# Reshaping a nanobody against HapK

A glutamate on a helix of HapK, a REDY-like protein from Actinomycetes, lay where two loops of a 114-residue nanobody met the target. The starting nanobody hydrogen-bonded to it from both CDR1 and CDR2.

Target sequence: MAVSAINMFRLRPGVDAADFESFSAELDRPTCLQFDVVLDFNVYLVDDGDPAHPHVIEVMTVASWPEWEKVRDNASELRPVVSRFDELVEPGSVTTYLTRHSLLPQEI

Starting nanobody: QVQLVETGGGLVQPGGSLRLSCTASGFTFNSLAPTWYRQAPGKQRELVAVIFNYDGYTNYTDSVRGRFTISRDNTKNMVYLQMNSLKPEDTAVYYCNVAGGKSWGQGTQVTVSS

Modelled complex:
């Protein structure tokens, strides 16, 4: 069953949206999307001006969460992705929801 | 059509140095992070180094940190890997690519032997 991981987090002081966008476009999204288990990966910048809100929302949809975890933990190309993410993102700010797409059947 | 050409490999003694070069056609290195990988006999291809175009961030696999340096020349669409203090365990075919790249060149053989 496909799982959509919704991540919400804040950027460290001194890191702006362009810094994170460049990381996402050059490294994070292309690295993750090369794996067959990764179906989609979208990044949204929160632009409402509320200092209590997250700065970034990511939605990554995978065909299987256990298979994605196996890839994430073993693929050498994801190590620099994780390392750079940790340098840009405020520690302890990441909230993650593992969700499934709500599909209501057509009436019979 | 994406093509990657790796050059600069060869036979070298332990402690020696080599500089690998990579050229690409069909894309530019300036929009996706340039990478170097290697594949030793009987092993899976592993990432060795990455350089981030936006701010020059680099990262390396632990076994080469402090010995290898990835760099790029924006004006020539070229990527390099300077390899110093080479060890027999660095023996592999080396490949360049970009983050998420699915096309591979032939690679360049690096052999470190006494």
């Amino acid at each position: 069953m496909a799982v959509s991981a919704i991540n919400m987090f804040r950027l460290r002081p001194g890191v702006d949206a362009a810094d994170f966008e460049s990381f996402s476009a050059e490294l994070d999204r292309p690295t993750c999307l090369q794996f067959d288990v990764v179906l989609d990966f979208n990044v949204y910048l929160v632009d409402d001006g509320d200092p209590a809100h997250p700065h970034v929302i990511e939605v990554m949809t995978v065909a299987s969460w256990p298979e994605w975890e196996k890839v994430r933990d073993n693929a050498s190309e994801l190590r620099p992705v994780v390392s750079r993410f940790d340098e840009l993102v405020e520690p302890g700010s990441v909230t993650t929801y593992l969700t499934r797409h709500s599909l209501l059947p057509q009436e019979i | 059509q994406v093509q990657l050409v790796e050059t600069g490999g060869g036979l070298v003694q332990p402690g020696g140095s080599l500089r690998l070069s990579c050229t690409a056609s069909g894309f530019t290195f300036n929009s996706l992070a340039p990478t170097w990988y290697r594949q030793a006999p009987g092993k899976q291809r592993e990432l060795v180094a990455v350089i981030f175009n936006y701010d020059g961030y680099t990262n390396y696999t632990d076994s080469v940190r402090g010995r290898f340096t990835i760099s790029r020349d924006n004006t020539k669409n070229m990527v390099y890997l300077q390899m110093n203090s080479l060890k027999p365990e660095d023996t592999a075919v080396y490949y360049c690519n970009v983050a998420g790249g699915k096309s591979w060149g032939q690679g360049t053989q690096v052999t470190v032997s006494s």

Nothing here was measured: every structure and outcome came from a model that predicts structures. Residues are numbered sequentially along each chain, with no antibody numbering scheme.

That glutamate was HapK's E26, and the nanobody's A33, N53 and Y54 all bonded to it. Nearby, CDR3 lay against the target's L27, P30 and Q34. A second helical stretch of HapK, from S76 to R84, met CDR2 and framework residues including Y37 and L47. Each step made one or more swaps in the nanobody, starting from the best design so far, and was judged against that design.

## Step 1: A99F

A99 in CDR3, which rested against HapK's L27 and P30, was swapped for phenylalanine. By the model, the variant was much less likely to bind, and the swap was dropped. No reliable complex emerged, so there were no new contacts to read. A space that suited a methyl group probably could not hold an aromatic ring.

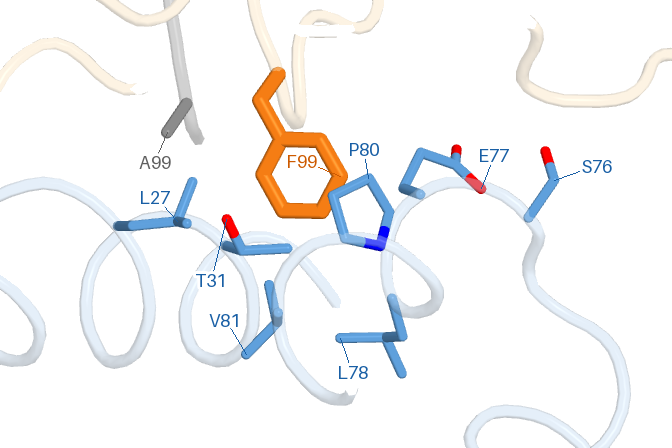
A99F near HapK's L27, T31, E77 and P80, with the old side chain gray, the new one orange and target residues blue. Throughout, dashed lines are the polar contacts of just the one model drawn; the text counts only contacts that most of the models share.

## Step 2: Y54S+Y57W

Two CDR2 tyrosines changed together. Y54 had touched HapK's D19 and S22, hydrogen-bonding to D19 and, through its backbone, to E26. Y57 had bonded to the target's S83 and leaned on R84. The pair made binding more likely in the model, and this became the best design so far.

S54 gave up D19 and S22 but kept the backbone bond to E26 and added another hydrogen bond to it. W57 spread over HapK's P80, R84 and E87 and bonded to E87. A small hydroxyl side chain suits a carboxylate, and a broad indole can cover a proline and an arginine's stem. Either may have helped, since neither swap was tried alone.

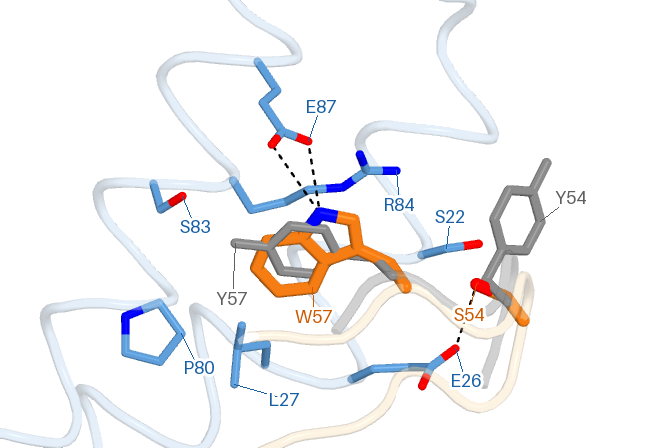
Y54S+Y57W with HapK's S22, E26, P80, S83, R84 and E87.

## Step 3: A33I

Isoleucine replaced A33 in CDR1, which lay against HapK's E26 and shared a backbone-to-backbone hydrogen bond with it. Binding became far less likely by the model, so alanine stayed. The prediction could not settle on a placement for the nanobody. Backbones must approach closely to bond, and a branched side chain may have held them apart.

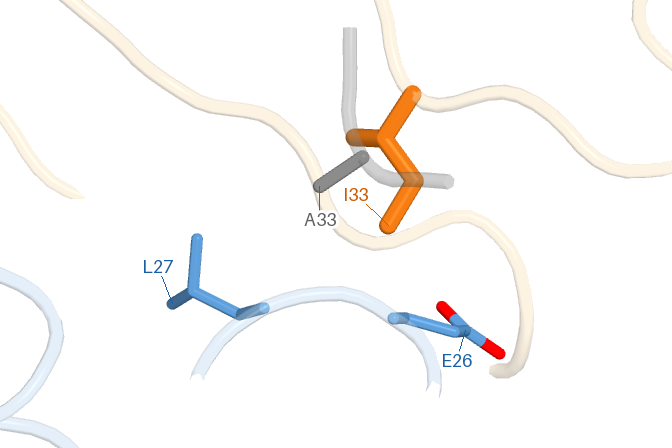
A33I beside HapK's E26 and L27.

## Step 4: D55N

D55 in CDR2 formed a salt bridge with HapK's R84, and asparagine offered nearly the same shape without the charge. The model rated this variant less likely to bind, and it was set aside. N55 only grazed R84, and the nanobody's N53 lost a hydrogen bond to the target's E26. With size almost unchanged, the missing negative charge was the likeliest cause.

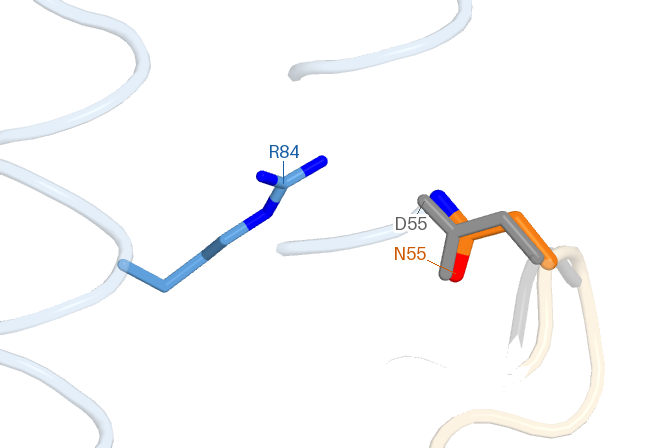
D55N opposite HapK's R84.

## Step 5: F52Y

This swap added a hydroxyl to F52, a CDR2 residue nestled against HapK's F23, L27 and R84. The result was much less likely to bind, by the model, and was not kept. Y52 hydrogen-bonded to the backbone of the target's F23 and touched S22 and E26, but left L27. The nanobody's A33 and N53 also lost some of their contact with E26. The new bond apparently did not repay the cost of fitting a polar tip into a partly greasy spot.

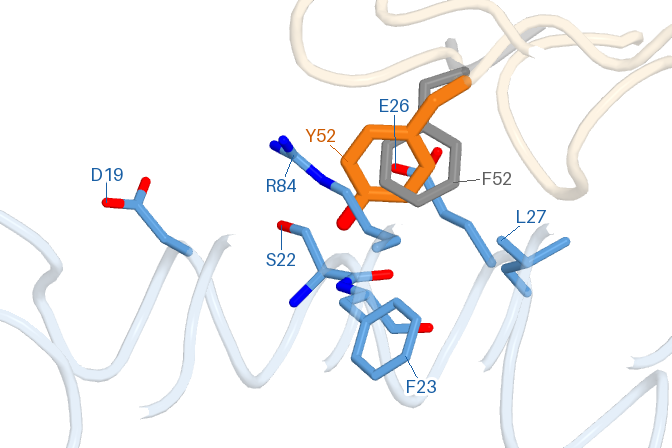
F52Y among HapK's S22, F23, E26, L27 and R84.

## Step 6: G100E

G100 in CDR3, which only skimmed HapK's P30, T31 and Q34, became glutamate. The modelled likelihood of binding fell sharply, and glycine was retained. E100 merely brushed P30 and Q34 and found no partner for its charge, while the nanobody's A33 no longer rested against the target's E26. Glycine allows backbone shapes that other residues resist, and this loop may have needed one.

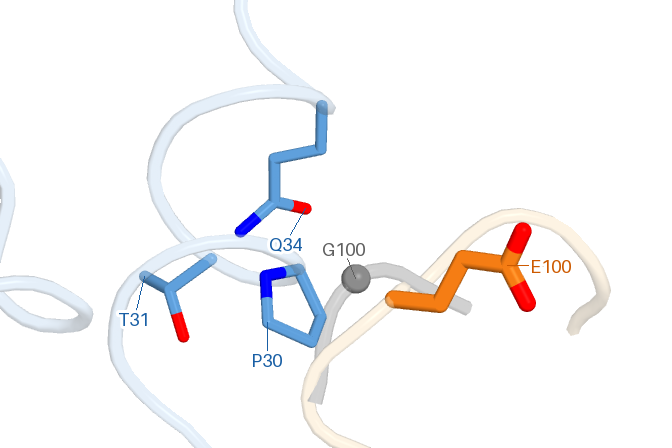
G100E facing HapK's P30, T31 and Q34.

## Step 7: G100L

The same glycine, with its faint contact to HapK's P30, T31 and Q34, was swapped for leucine. This variant was far less likely to bind in the model and was discarded. L100 did settle against the target's P30, L33 and Q34, but the nanobody's A99 came away from L27 and its A33 eased off E26. The new contacts seemed to come at the expense of the loops' existing fit.

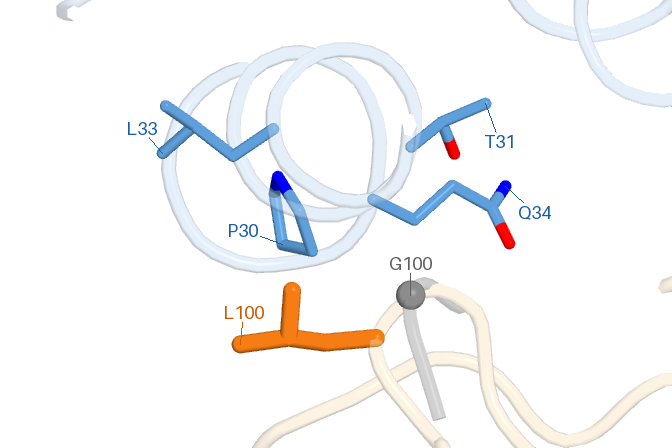
G100L with HapK's P30, T31, L33 and Q34.

## Step 8: S54N

S54 in CDR2 held HapK's E26 by hydrogen bonds, including one from its backbone. With asparagine there, the design was about as likely to bind as before, by the model, and serine stayed. N54 kept the backbone bond, lost the other and touched the target's S22. The serine's extra bond therefore looked dispensable, or at least replaceable.

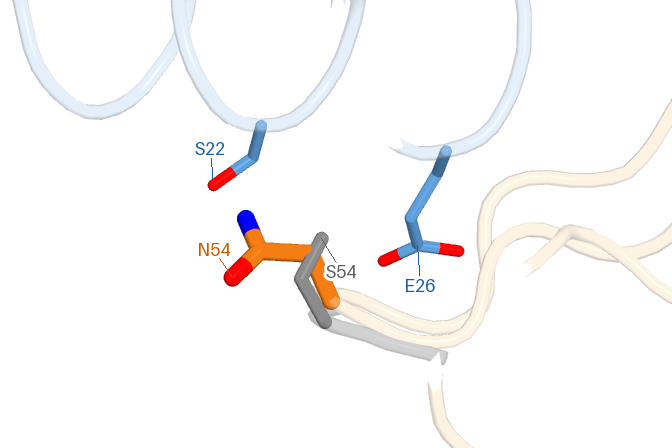
S54N next to HapK's S22 and E26.

## Step 9: L32N

L32 in CDR1, lying against HapK's P30, was swapped for asparagine. The model found the variant more likely to bind, making it the best design so far. N32 still touched P30. Elsewhere, the nanobody's F52 regained contact with the target's E26, while N53 lost a hydrogen bond to it. These shifts did not explain the gain, though a polar residue may simply have suited this position better.

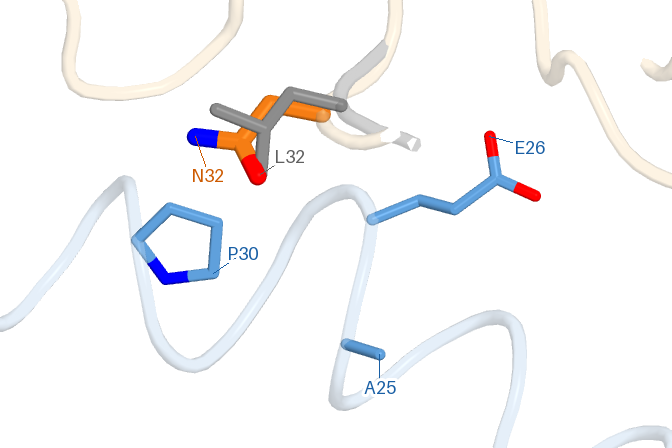
L32N near HapK's A25, E26 and P30.

## Step 10: F52L

F52 now touched HapK's F23, E26, L27 and R84, and leucine took its place. Binding was more likely by the model, and the swap joined the best design so far. L52 touched only E26 and L27, so the improvement came with less contact. A smaller side chain that was still nonpolar probably fitted the space with less crowding.

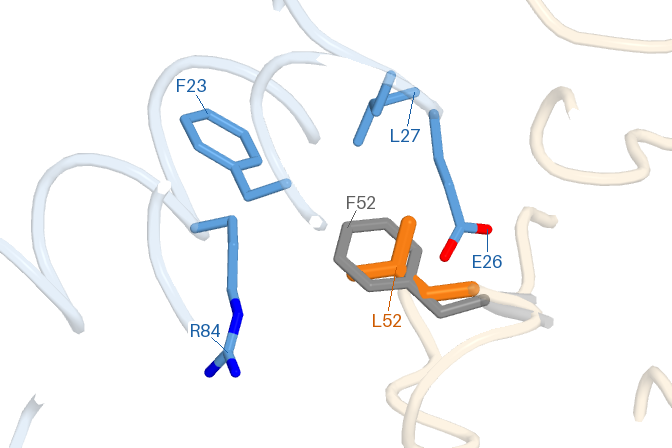
F52L among HapK's F23, E26, L27 and R84.

## Step 11: G100S

Serine, a small addition, replaced G100 where it passed lightly over HapK's P30, T31 and Q34. The variant came out less likely to bind in the model and was not carried forward. S100 rested on P30, but the nanobody's K102 left the target's Q34, and its Y37 lost a hydrogen bond it had by then formed with E77. That even serine carried a cost suggested a need for glycine's flexibility or its lack of a side chain.

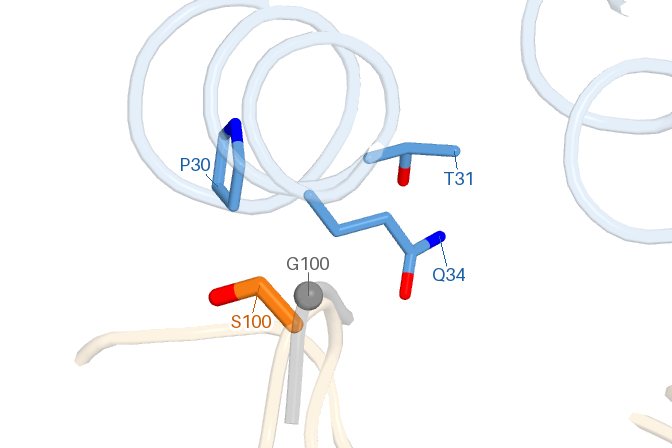
G100S beside HapK's P30, T31 and Q34.

## Step 12: L52Y

L52, in contact with HapK's E26 and L27, was swapped for tyrosine. By the model, binding became much less likely, so leucine remained. Y52 kept those contacts and reached the target's F23, while the nanobody's Y37 lost its bond to E77. Tyrosine had now fared badly against both phenylalanine and leucine, which pointed to its length and polar tip as a poor match.

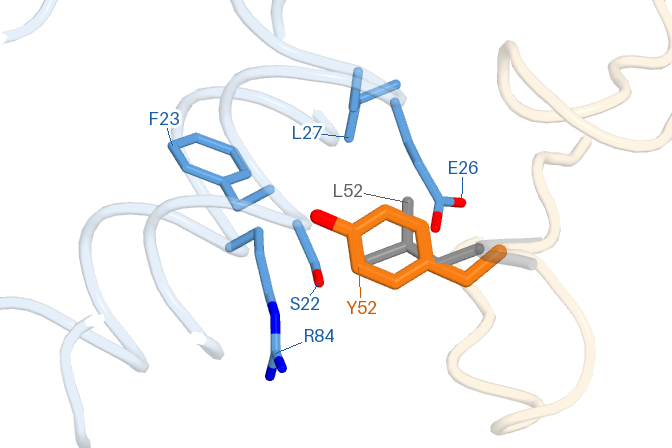
L52Y with HapK's F23, E26 and L27.

## Step 13: L52K

Lysine was put in place of L52, bringing a positive charge to a position that touched HapK's E26 and L27. The model made this design far less likely to bind, and it was dropped. K52 formed a salt bridge with E26 and a hydrogen bond to the target's S22, but abandoned L27, and the nanobody's Y37 again lost its bond to E77. Charge pairing apparently could not replace a compact nonpolar fit, perhaps because a sheltered lysine must give up its surrounding water.

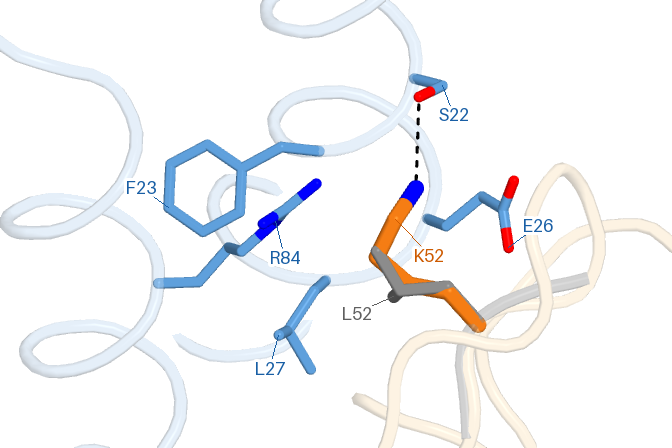
L52K near HapK's S22, E26 and L27.

## Step 14: A33P+G100Y

Proline replaced A33, the backbone partner of HapK's E26, and tyrosine replaced G100, which hovered by the target's P30, T31 and Q34. Together they left the design much less likely to bind, by the model, and neither was kept.

P33 touched E26 without the backbone bond, as expected of a residue with no amide hydrogen. Y100 lay against P30 and Q34, but the nanobody's N32 lost P30 and its A99 lost L27. Both positions had resisted other swaps, so the blame could not be divided.

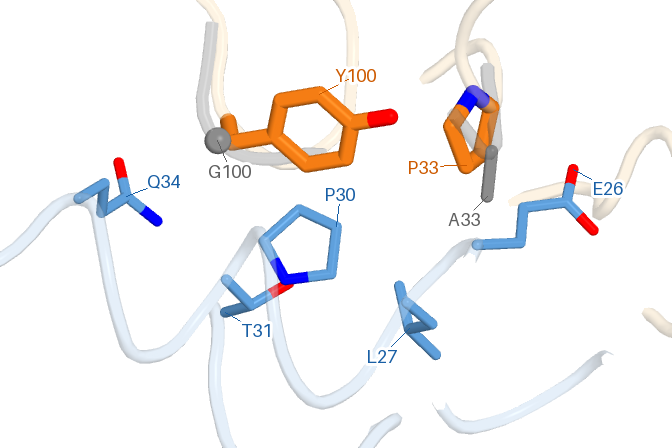
A33P+G100Y with HapK's E26, L27, P30 and Q34.

## Step 15: A33H

A33, pressed against HapK's E26 and bonded to its backbone, became histidine. The predicted likelihood of binding dropped steeply, and the swap was rejected. H33 still touched E26 and hydrogen-bonded to its backbone, but the backbone-to-backbone link was gone. The nanobody's N32, Y37 and A99 also lost interactions with the target's P30, E77 and L27, respectively. As with isoleucine, bulk probably spoiled a close approach.

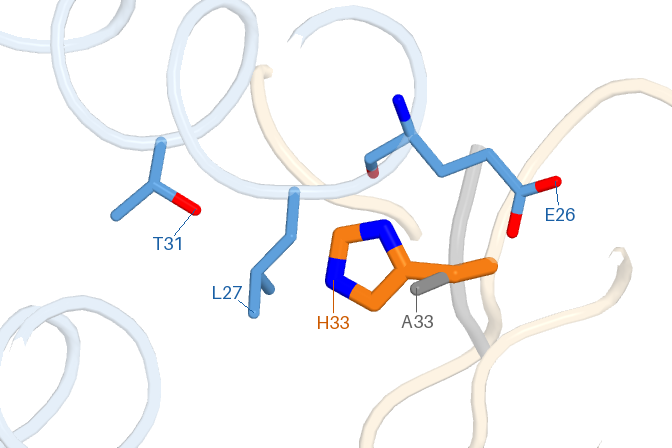
A33H beside HapK's E26, L27 and T31.

## Step 16: N32R+G100L

N32, which touched HapK's P30, became arginine, and G100, loosely adjacent to the target's P30, T31 and Q34, became leucine. The combination was less likely to bind in the model and was set aside.

R32 stayed on P30. L100 met the target's P30, L33 and Q34 and made a backbone hydrogen bond to Q34. However, the nanobody's A99 shifted from L27 to T31 and its K102 lost Q34. This echoed step 7, though the pair alone could not show which swap was responsible.

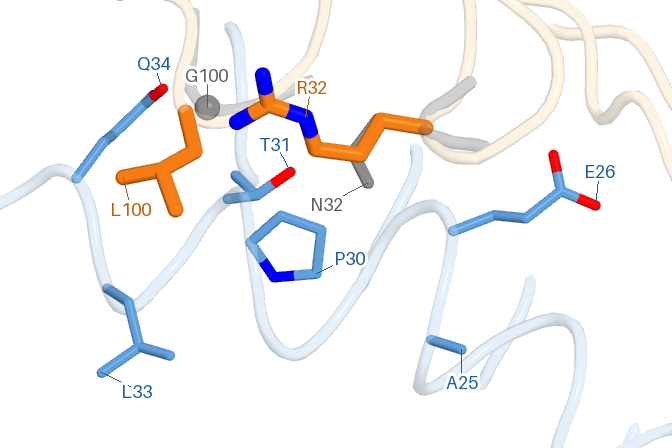
N32R+G100L with HapK's E26, P30, T31, L33 and Q34.

## Step 17: N32R

Arginine was tried by itself in place of N32, the CDR1 neighbour of HapK's P30. By the model, the design was about equally likely to bind, and asparagine stayed. R32 kept the contact with P30, suggesting room for polar side chains of quite different lengths. This also pointed to G100L as the source of the loss in step 16.

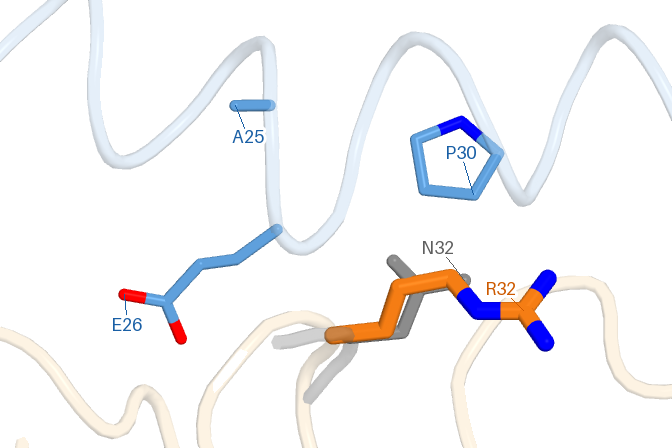
N32R near HapK's A25, E26 and P30.

## Step 18: A33K+S54M

A33 and S54, both hydrogen-bonded to HapK's E26, were swapped for lysine and methionine. The model judged the variant far less likely to bind, and both swaps were discarded. It gave no trustworthy arrangement of the two proteins. Crowding at position 33 would fit the earlier steps, but a contribution from methionine could not be excluded.

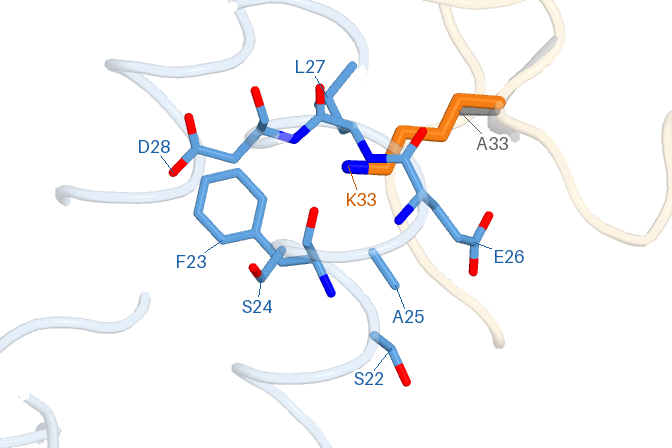
A33K from the A33K+S54M variant, laid onto the earlier design's pose beside HapK's A25, E26 and L27.

## The resulting design

The best design overall came from step 10 and carried L32N+F52L+Y54S+Y57W. By the model, it was much more likely to bind than the starting nanobody, and its interface was predicted with confidence.

Final nanobody: QVQLVETGGGLVQPGGSLRLSCTASGFTFNSNAPTWYRQAPGKQRELVAVILNSDGWTNYTDSVRGRFTISRDNTKNMVYLQMNSLKPEDTAVYYCNVAGGKSWGQGTQVTVSS

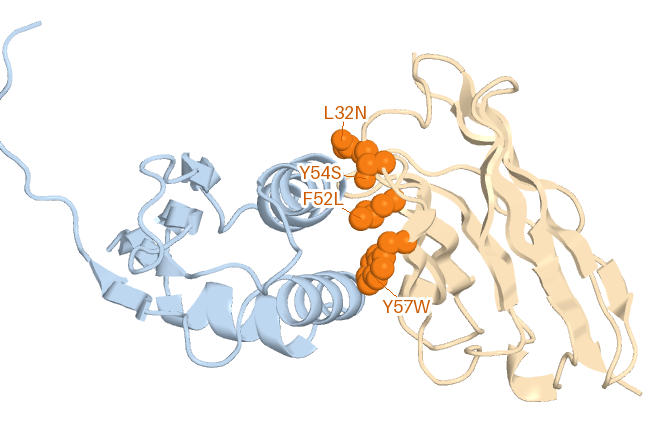
The whole final complex, with HapK pale blue, the nanobody pale orange and side chains that differ from the start as orange spheres.

## What the predictions favored against HapK

Around HapK's E26, L27 and P30, the predictions favored a close fit by small residues. On the nanobody, that meant alanine at 33 with its backbone bond to E26, alanine at 99 and glycine at 100. Position 52 did best with compact, nonpolar leucine. Position 54 accepted serine or asparagine, both keeping a backbone bond to E26, while position 32 preferred asparagine to leucine and tolerated arginine.

Along the other helical stretch, they favored a negative charge at nanobody position 55 opposite HapK's R84. Tryptophan at 57 covered the target's P80, R84 and E87, although its benefit was never separated from Y54S. The nanobody's Y37, L47, V50 and N59 supplied further contacts with HapK's S76, E77, P80 and S83, but were never varied.

The changes to avoid, by the model, were added bulk at nanobody positions 33 and 99, any side chain tried at 100, tyrosine or lysine at 52, and loss of the charge at 55. At these close-fitting positions, a new contact or salt bridge was no guarantee of better predicted binding, especially when neighbouring residues lost their hold.